Client: The target is a bacterial nitroreductase domain-containing protein: MLEDAQRSPSNSNSQPWRVHIVSGAKREELSGALLRAAGEGRASLDFTFDPKYDGNADLMRNVKEQGYRYYETMGVDRDDYEARGRLVLRNYEFFGAPHVAFLFAPLIGDGVRVAADIGMYAQTFLLSLAAHGFGGVPQTALGLYADTVRESLGIPAERKLLFGISFGRPDEAAAANSFRTSRMPLEESVVLHS

The starting binder is a nanobody, numbered sequentially along its chain: EVQLVESGGGLVQPGGSLRLSCAASGRTESIYTIGWFRQAPGKGRELVASINTFIDKPYYPDSVEGRFTISRDNAKRMVYLQMNSLRAEDTAVYYCAATALSDGPGLYAYWGQGTQVTVSS

The predicted pose of the binder on its target:
Amino acid sequence: MLEDAQRSPSNSNSQPWRVHIVSGAKREELSGALLRAAGEGRASLDFTFDPKYDGNADLMRNVKEQGYRYYETMGVDRDDYEARGRLVLRNYEFFGAPHVAFLFAPLIGDGVRVAADIGMYAQTFLLSLAAHGFGGVPQTALGLYADTVRESLGIPAERKLLFGISFGRPDEAAAANSFRTSRMPLEESVVLHS
Amino acid sequence: EVQLVESGGGLVQPGGSLRLSCAASGRTESIYTIGWFRQAPGKGRELVASINTFIDKPYYPDSVEGRFTISRDNAKRMVYLQMNSLRAEDTAVYYCAATALSDGPGLYAYWGQGTQVTVSS
């Protein structure tokens, strides 16, 4: 799986991804540290994130639809903020998955080209997981505590955390595999020119 | 949909005390953590206290531990920062900020306007 992901294309074959895989006792230690940081509000982001997508109506429509479907799938009332909070904290329990990949890269320029390369790596990894009977969940939420992850893993500050992927066999990642998102019709996102 | 308004800043002598208040309004039931940040001229914002509204548990960095106390009054929708044994390096604009579950628990998406604290002499 990592060998397949290592063959991902990158701009000028720069291969900017630096991946840390966490399992076993280290996974448990990191989960505890992340839960502690989340509960204490000790955010440390390497990259900006706007959950309102700058007010873009098309993007926000899709975001809200996913959020509604997620709570419905998990059987959580949208007005039950305590239950919603417990669902959010499951990110830091890696949704019960035994393994987590943390995707780091250097910040070069505005970061856009490097981040795109990491995205191609991540997708190749996810496809390889599926081909070998595994499942994975990409998690932006893990990127909200980059300092906590670096401290736990001994990673220097120059490596910036984009996100993580919790993964394992289907039963071990059952919560991550029970939710399916919808997709826009192809014609809403694809235009052919001839 | 959360609004935060700070008050209680001012001028105080070294070793003195000051209490900051943060009034929260709007969808306050969605707040996961409320924190106090400070920003000195030419520096970034620094978290100096936070409280988890679900478990009512405070956090303090080493720089202020033992000197600052965060507390809340849910009935009044207020969060307070008691600052004791103030030092010149505590001079900054202090901001109240909150995370909400819809934005992710580590994303401080709501900020007050800030209140100036000056520790003079």

Consultant: All structures and binding effects discussed here are predicted by computer, not measured in a laboratory.

Client: The first design changes the binder's tyrosine 32 to phenylalanine and tyrosine 59 to leucine. Tyr32 touches target Leu89, and Tyr59 lies against target Glu40 and Arg42. What happens?

Consultant: Computed binding goes down sharply. No reliable bound arrangement emerges, so contacts cannot show which mutation is responsible.

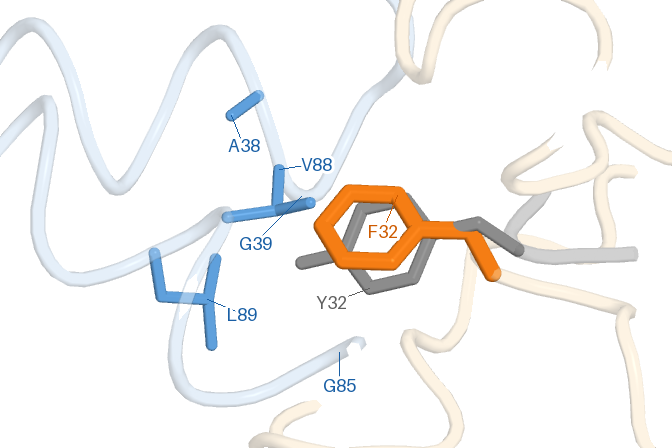
Tyrosine 32 to phenylalanine near target Gly39 and Leu89, with the old side chain gray, the new one orange and target residues blue. Here and below, any dashes link polar atoms that lie close in one sampled model; the text goes by what most predictions agree on, which may be fewer bonds.

Client: What about tyrosine 32 to leucine, leucine 101 to tyrosine and glycine 106 to alanine? On the target, Tyr32 meets Leu89, Leu101 meets Tyr81 and Gly85, and Gly106's backbone hydrogen-bonds to Tyr145.

Consultant: This is expected to be a much weaker binder than the start. Its placement is too uncertain to reveal why.

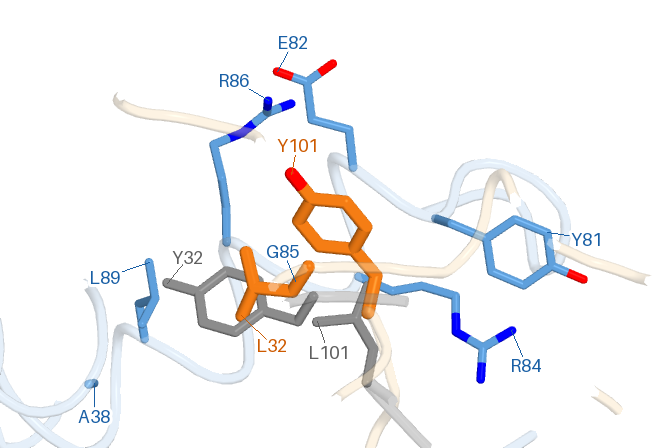
Leucine 101 to tyrosine and tyrosine 32 to leucine, near target Tyr81, Gly85 and Leu89.

Client: And tyrosine 59 to asparagine with tyrosine 110 to glutamine? Tyr59 rests on target Glu40 and Arg42, while Tyr110 grazes target Lys52.

Consultant: Computed binding falls far below the start's, with no dependable pose. Tyr59 is a recurring suspect, but neither mutation is isolated.

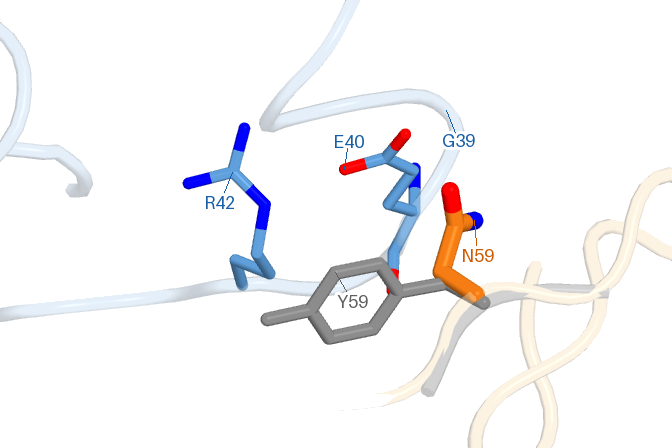
Tyrosine 59 to asparagine, overlaid on the earlier pose beside target Glu40 and Arg42.

Client: Next come isoleucine 55 to threonine, aspartate 103 to tyrosine and proline 105 to tyrosine. Ile55 has no lasting target contact. In the binder's CDR3 loop, Asp103 touches target Pro51, and Pro105 touches target Val88 and Tyr92.

Consultant: Computed binding goes up, making this the best design so far, and all three mutations carry forward. Tyr103 contacts target Pro51 and Lys52. Tyr105 lies against target Gly85, Val88 and Leu89, hydrogen-bonding to Gly85's backbone and, through its own backbone, to target Tyr145. Thr55 still has no steady partner. The rings plausibly cover more nonpolar surface, though the credit cannot be divided.

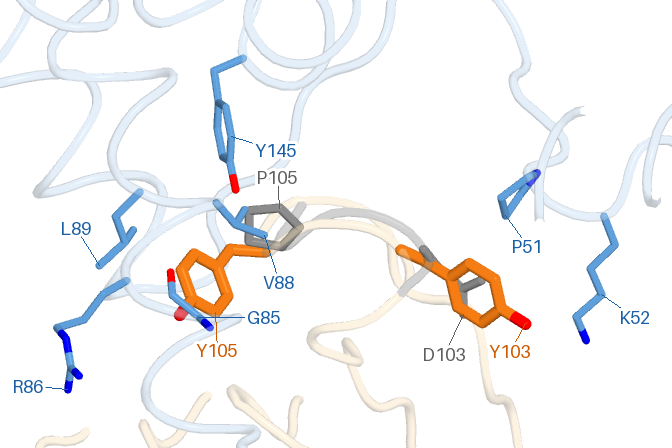
Proline 105 to tyrosine and aspartate 103 to tyrosine, with target Pro51, Lys52, Gly85 and Val88.

Client: From there, what of arginine 27 to lysine, serine 30 to tyrosine and tyrosine 105 to aspartate? Arg27 hydrogen-bonds to target Tyr81, Ser30 touches it, and Tyr105 holds the contacts just described.

Consultant: A weaker binder is expected. The pose shifts, Lys27 loses the hydrogen bond, Tyr30 still meets target Tyr81, and Asp105 only brushes the target. Trading a ring for a small charged group may contribute.

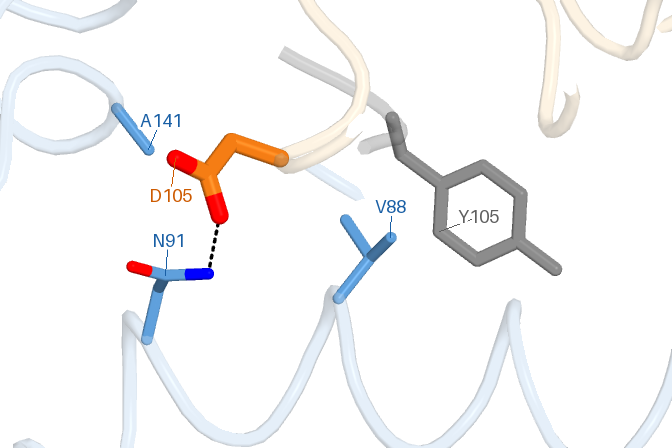
Tyrosine 105 to aspartate near target Val88, Asn91 and Ala141, with the old binder overlaid on the new pose.

Client: What does serine 50 to asparagine do alone? This CDR2 serine hydrogen-bonds to the backbone of target Glu40.

Consultant: Computed binding is essentially unchanged, so serine stays. Asn50 bonds to the backbones of target Glu40 and Gly41, but the binder shifts, gaining some contacts and losing others in CDR1. These changes may cancel.

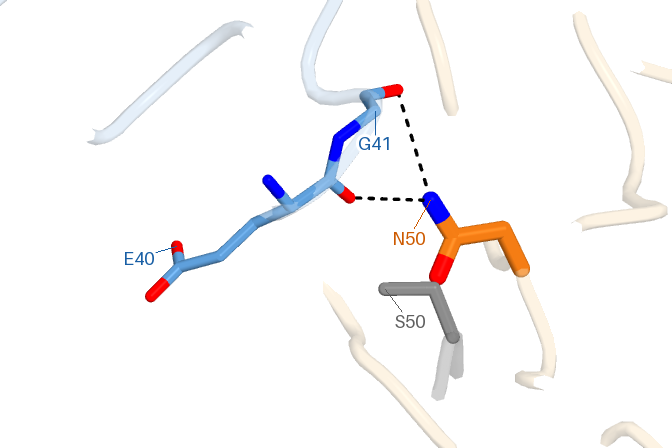
Serine 50 to asparagine beside target Glu40 and Gly41.

Client: How about serine 50 to glycine, tyrosine 59 to phenylalanine and tyrosine 103 to phenylalanine? Their target partners are, respectively, Glu40's backbone, Glu40 with Arg42, and Pro51 with Lys52.

Consultant: Computed binding drops steeply, and no convincing complex is predicted. Each mutation removes a hydroxyl, so lost polar interactions are a possible cause.

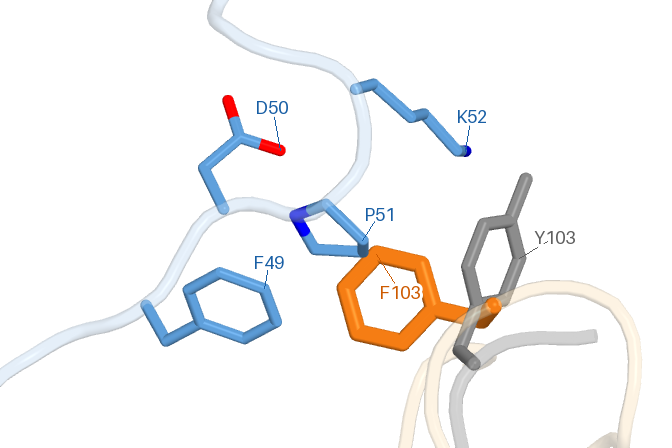
Tyrosine 103 to phenylalanine, overlaid on the earlier pose near target Pro51 and Lys52.

Client: And leucine 101 to methionine with glycine 106 to aspartate? Leu101 touches target Tyr81 and Gly85, and Gly106's backbone bonds to target Tyr145.

Consultant: This is expected to be a stronger binder and becomes the best design so far. Met101 lies along target Gly85, Val88 and Leu89. Asp106 touches target Val88 and hydrogen-bonds to target Tyr92 and Tyr145. Flexible methionine may fit the helix surface, while a carboxylate suits tyrosine hydroxyls; either could explain the gain.

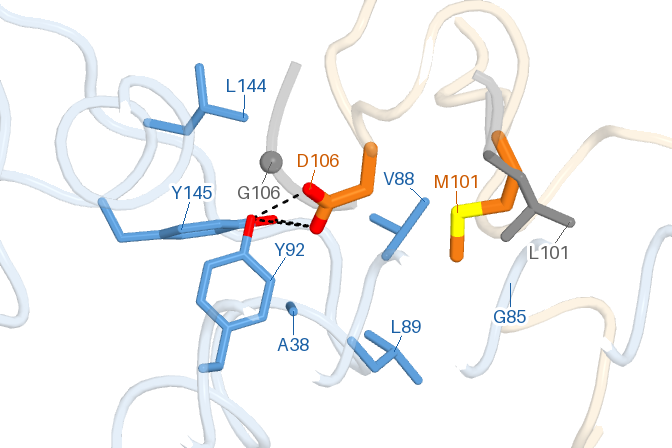
Glycine 106 to aspartate and leucine 101 to methionine near target Val88, Tyr92 and Tyr145, with the old binder overlaid on the new pose.

Client: Next are threonine 33 to tyrosine, aspartate 106 to methionine and leucine 107 to valine. Thr33 touches target Gly41, Asp106 makes those hydrogen bonds, and Leu107 contacts target Leu45, Phe49, Pro51 and Leu144.

Consultant: Computed binding goes down. In a shifted pose, Tyr33 meets target Gly39, Met106 meets target Gly85 and Val88, and Val107 keeps only target Pro51. Lost hydrogen bonds and reduced hydrophobic contact may both matter.

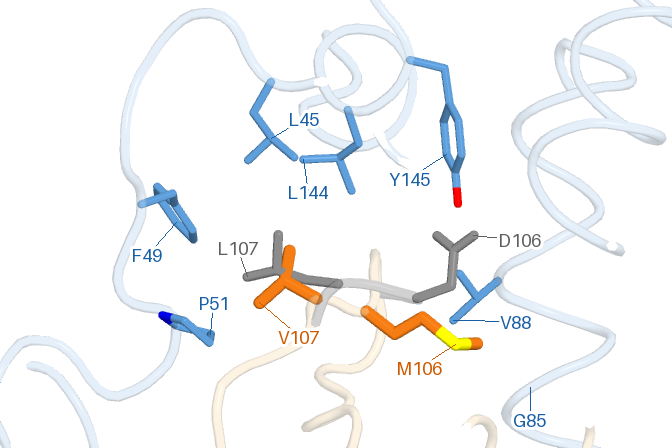
Aspartate 106 to methionine and leucine 107 to valine, near target Pro51, Val88 and Tyr145.

Client: What about tyrosine 32 to isoleucine and alanine 109 to glycine? Tyr32 now touches target Gly39 and Leu89; Ala109 has no consistent partner.

Consultant: A far weaker binder is expected. Neither new residue holds a target contact, and the binder's Met101 loses target Leu89. Isoleucine may lack the ring's reach, though glycine could also loosen CDR3.

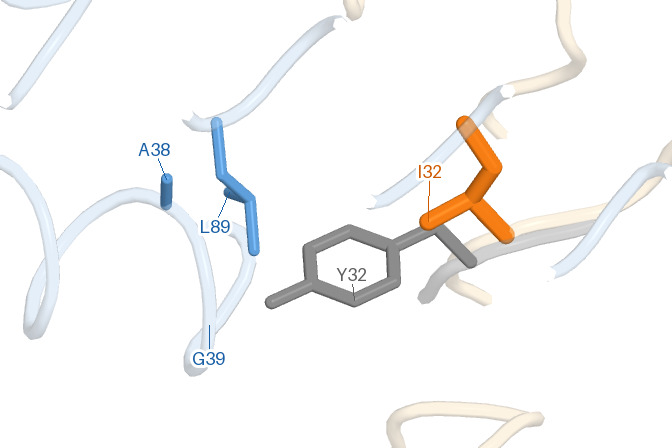
Tyrosine 32 to isoleucine with target Ala38, Gly39 and Leu89.

Client: And tyrosine 59 to phenylalanine, tyrosine 103 to leucine and tyrosine 105 to aspartate? On the target, Tyr59 meets Glu40 and Arg42; Tyr103 meets Pro51, Lys52 and Met60; and Tyr105 now covers a patch including Phe49, Ala141 and Leu144.

Consultant: Computed binding goes down heavily, leaving no trustworthy pose. A charge probably suits that largely nonpolar patch poorly, but any of the three could be responsible.

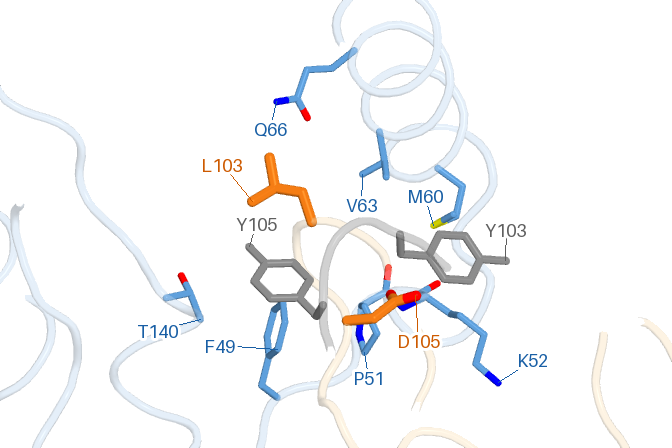
Tyrosine 103 to leucine and tyrosine 105 to aspartate, overlaid on the earlier pose near target Phe49, Pro51 and Met60.

Client: What about tyrosine 108 to valine alone? Tyr108 touches target Gly41 and Ala43 and hydrogen-bonds to Gly41's backbone.

Consultant: Computed binding goes up, so valine joins the best design so far. Val108 contacts target Pro51, and the binder repositions, bringing its Phe54 onto target Gly85 and its Met101 onto target Tyr81. The smaller side chain may permit a better overall fit that outweighs the lost hydrogen bond.

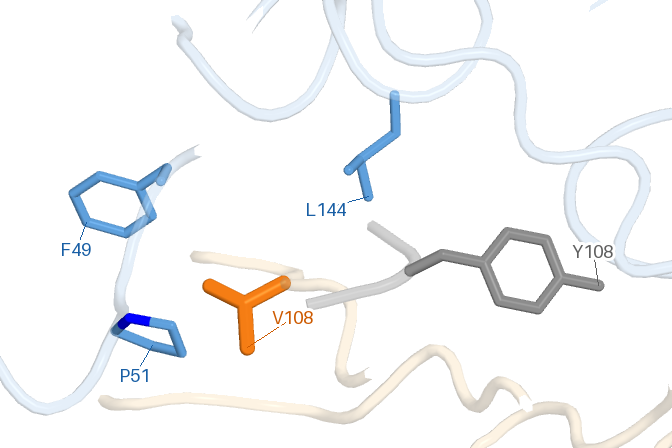
Tyrosine 108 to valine near target Phe49, Pro51 and Leu144, with the old binder overlaid on the new pose.

Client: Next are phenylalanine 54 to tyrosine, threonine 99 to lysine and tyrosine 103 to glutamate. Phe54 touches target Gly85, Thr99 skims target Ala43 and Tyr145, and Tyr103 now rests on target Val63, Lys64 and Tyr68.

Consultant: This is expected to be a much weaker binder. Tyr54 makes only glancing contact, Lys99 meets target Ala43, and Glu103 meets target Met60 and Lys64. Glutamate may be a poor substitute for a ring against that helix, even near a lysine, but its effect is not isolated.

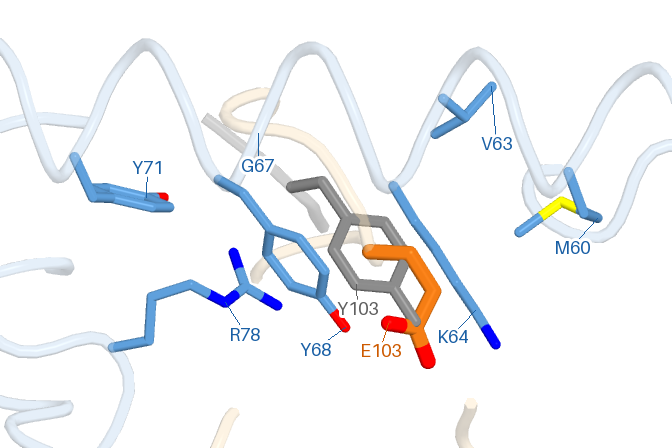
Tyrosine 103 to glutamate with target Met60, Val63, Lys64 and Tyr68.

Client: How about serine 30 to glutamine, serine 50 to glutamate and tyrosine 110 to serine? Ser30 grazes target Tyr81, Ser50 bonds to target Glu40's backbone, and Tyr110 touches target Pro51.

Consultant: Computed binding plunges. Without a credible pose, repulsion between the binder's Glu50 and target Glu40 is only a guess.

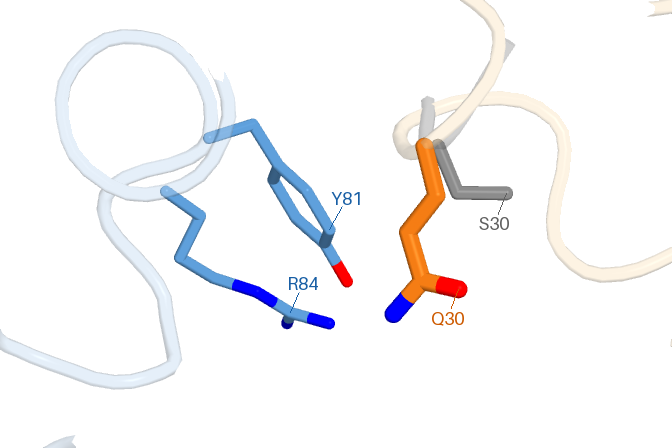
Serine 30 to glutamine, overlaid on the earlier pose near target Tyr81 and Arg84.

Client: And threonine 33 to serine? This CDR1 threonine sits against target Gly41.

Consultant: A weaker binder is expected. Ser33 only skims target Ala38 and Gly41, and its neighbor Tyr32 loses target Ala38 and Gly39. Threonine's methyl group probably helps seat this stretch of the loop.

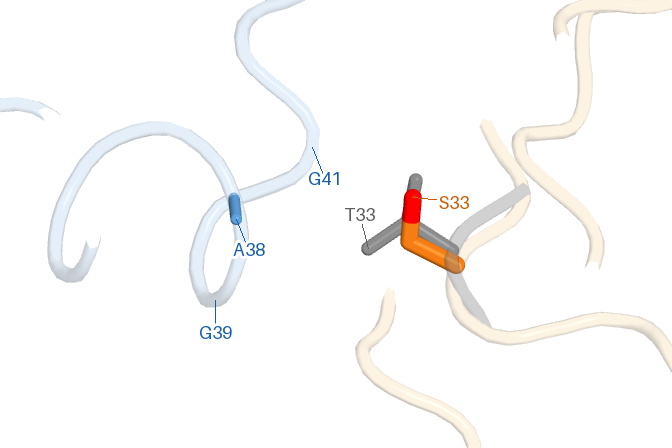
Threonine 33 to serine beside target Ala38, Gly39 and Gly41.

Client: What does tyrosine 59 to arginine do? This CDR2 tyrosine still lies against target Glu40 and Arg42.

Consultant: Computed binding goes down sharply. Arg59 keeps target Glu40 but loses Arg42. Charge repulsion may contribute, but designs with leucine, asparagine or phenylalanine here also fare badly, albeit alongside other mutations. That suggests the site favors tyrosine's ring and hydroxyl together.

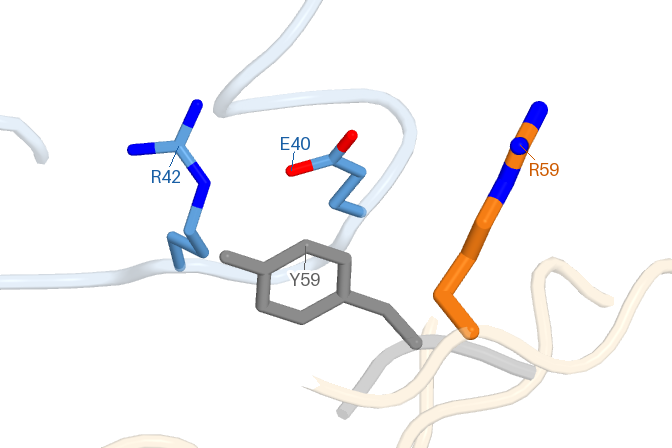
Tyrosine 59 to arginine with target Glu40 and Arg42.

Client: Which design is best overall?

Consultant: It combines isoleucine 55 to threonine, leucine 101 to methionine, aspartate 103 to tyrosine, proline 105 to tyrosine, glycine 106 to aspartate and tyrosine 108 to valine. Its interface is confidently predicted, and it is expected to be a much stronger binder than the start: EVQLVESGGGLVQPGGSLRLSCAASGRTESIYTIGWFRQAPGKGRELVASINTFTDKPYYPDSVEGRFTISRDNAKRMVYLQMNSLRAEDTAVYYCAATAMSYGYDLVAYWGQGTQVTVSS

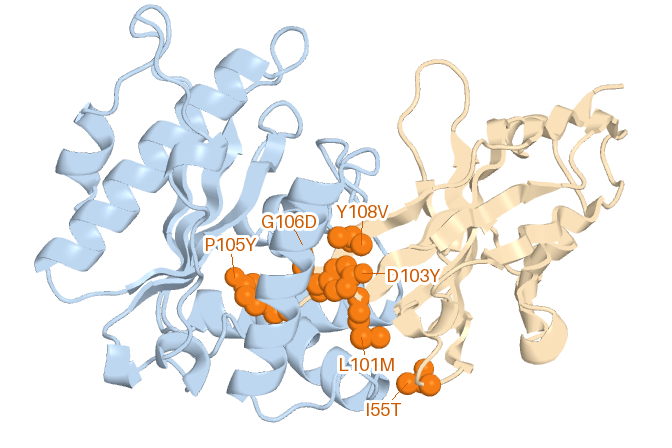
The whole final complex, with the target pale blue, the binder pale orange and side chains that differ from the start as orange spheres.

Client: What does this target want from a binder?

Consultant: The predictions favor aromatic and hydrophobic CDR3 side chains against the target's helices. In the final pose, Met101 covers target Tyr81, Arg84, Gly85 and Val88; Tyr103 meets target Val63, Lys64 and Tyr68; Tyr105 meets target Tyr70 and Phe95; and Leu107 meets target Val88, Tyr92, Leu144 and Tyr145. At binder position 108, compact valine is favored over tyrosine, the only gain traced to a single mutation. The case for Asp106 is less certain, since its hydrogen bonds do not persist in the final pose.

Along the target's stretch from Ala38 to Arg42, the predictions favor keeping the binder's Tyr59, Thr33 and probably Tyr32, with a small neutral hydrogen-bonding residue at 50. They disfavor arginine at 59 and serine at 33. More tentatively, because the evidence comes from combined mutations, they argue against acidic side chains at binder positions 50, 103 and 105.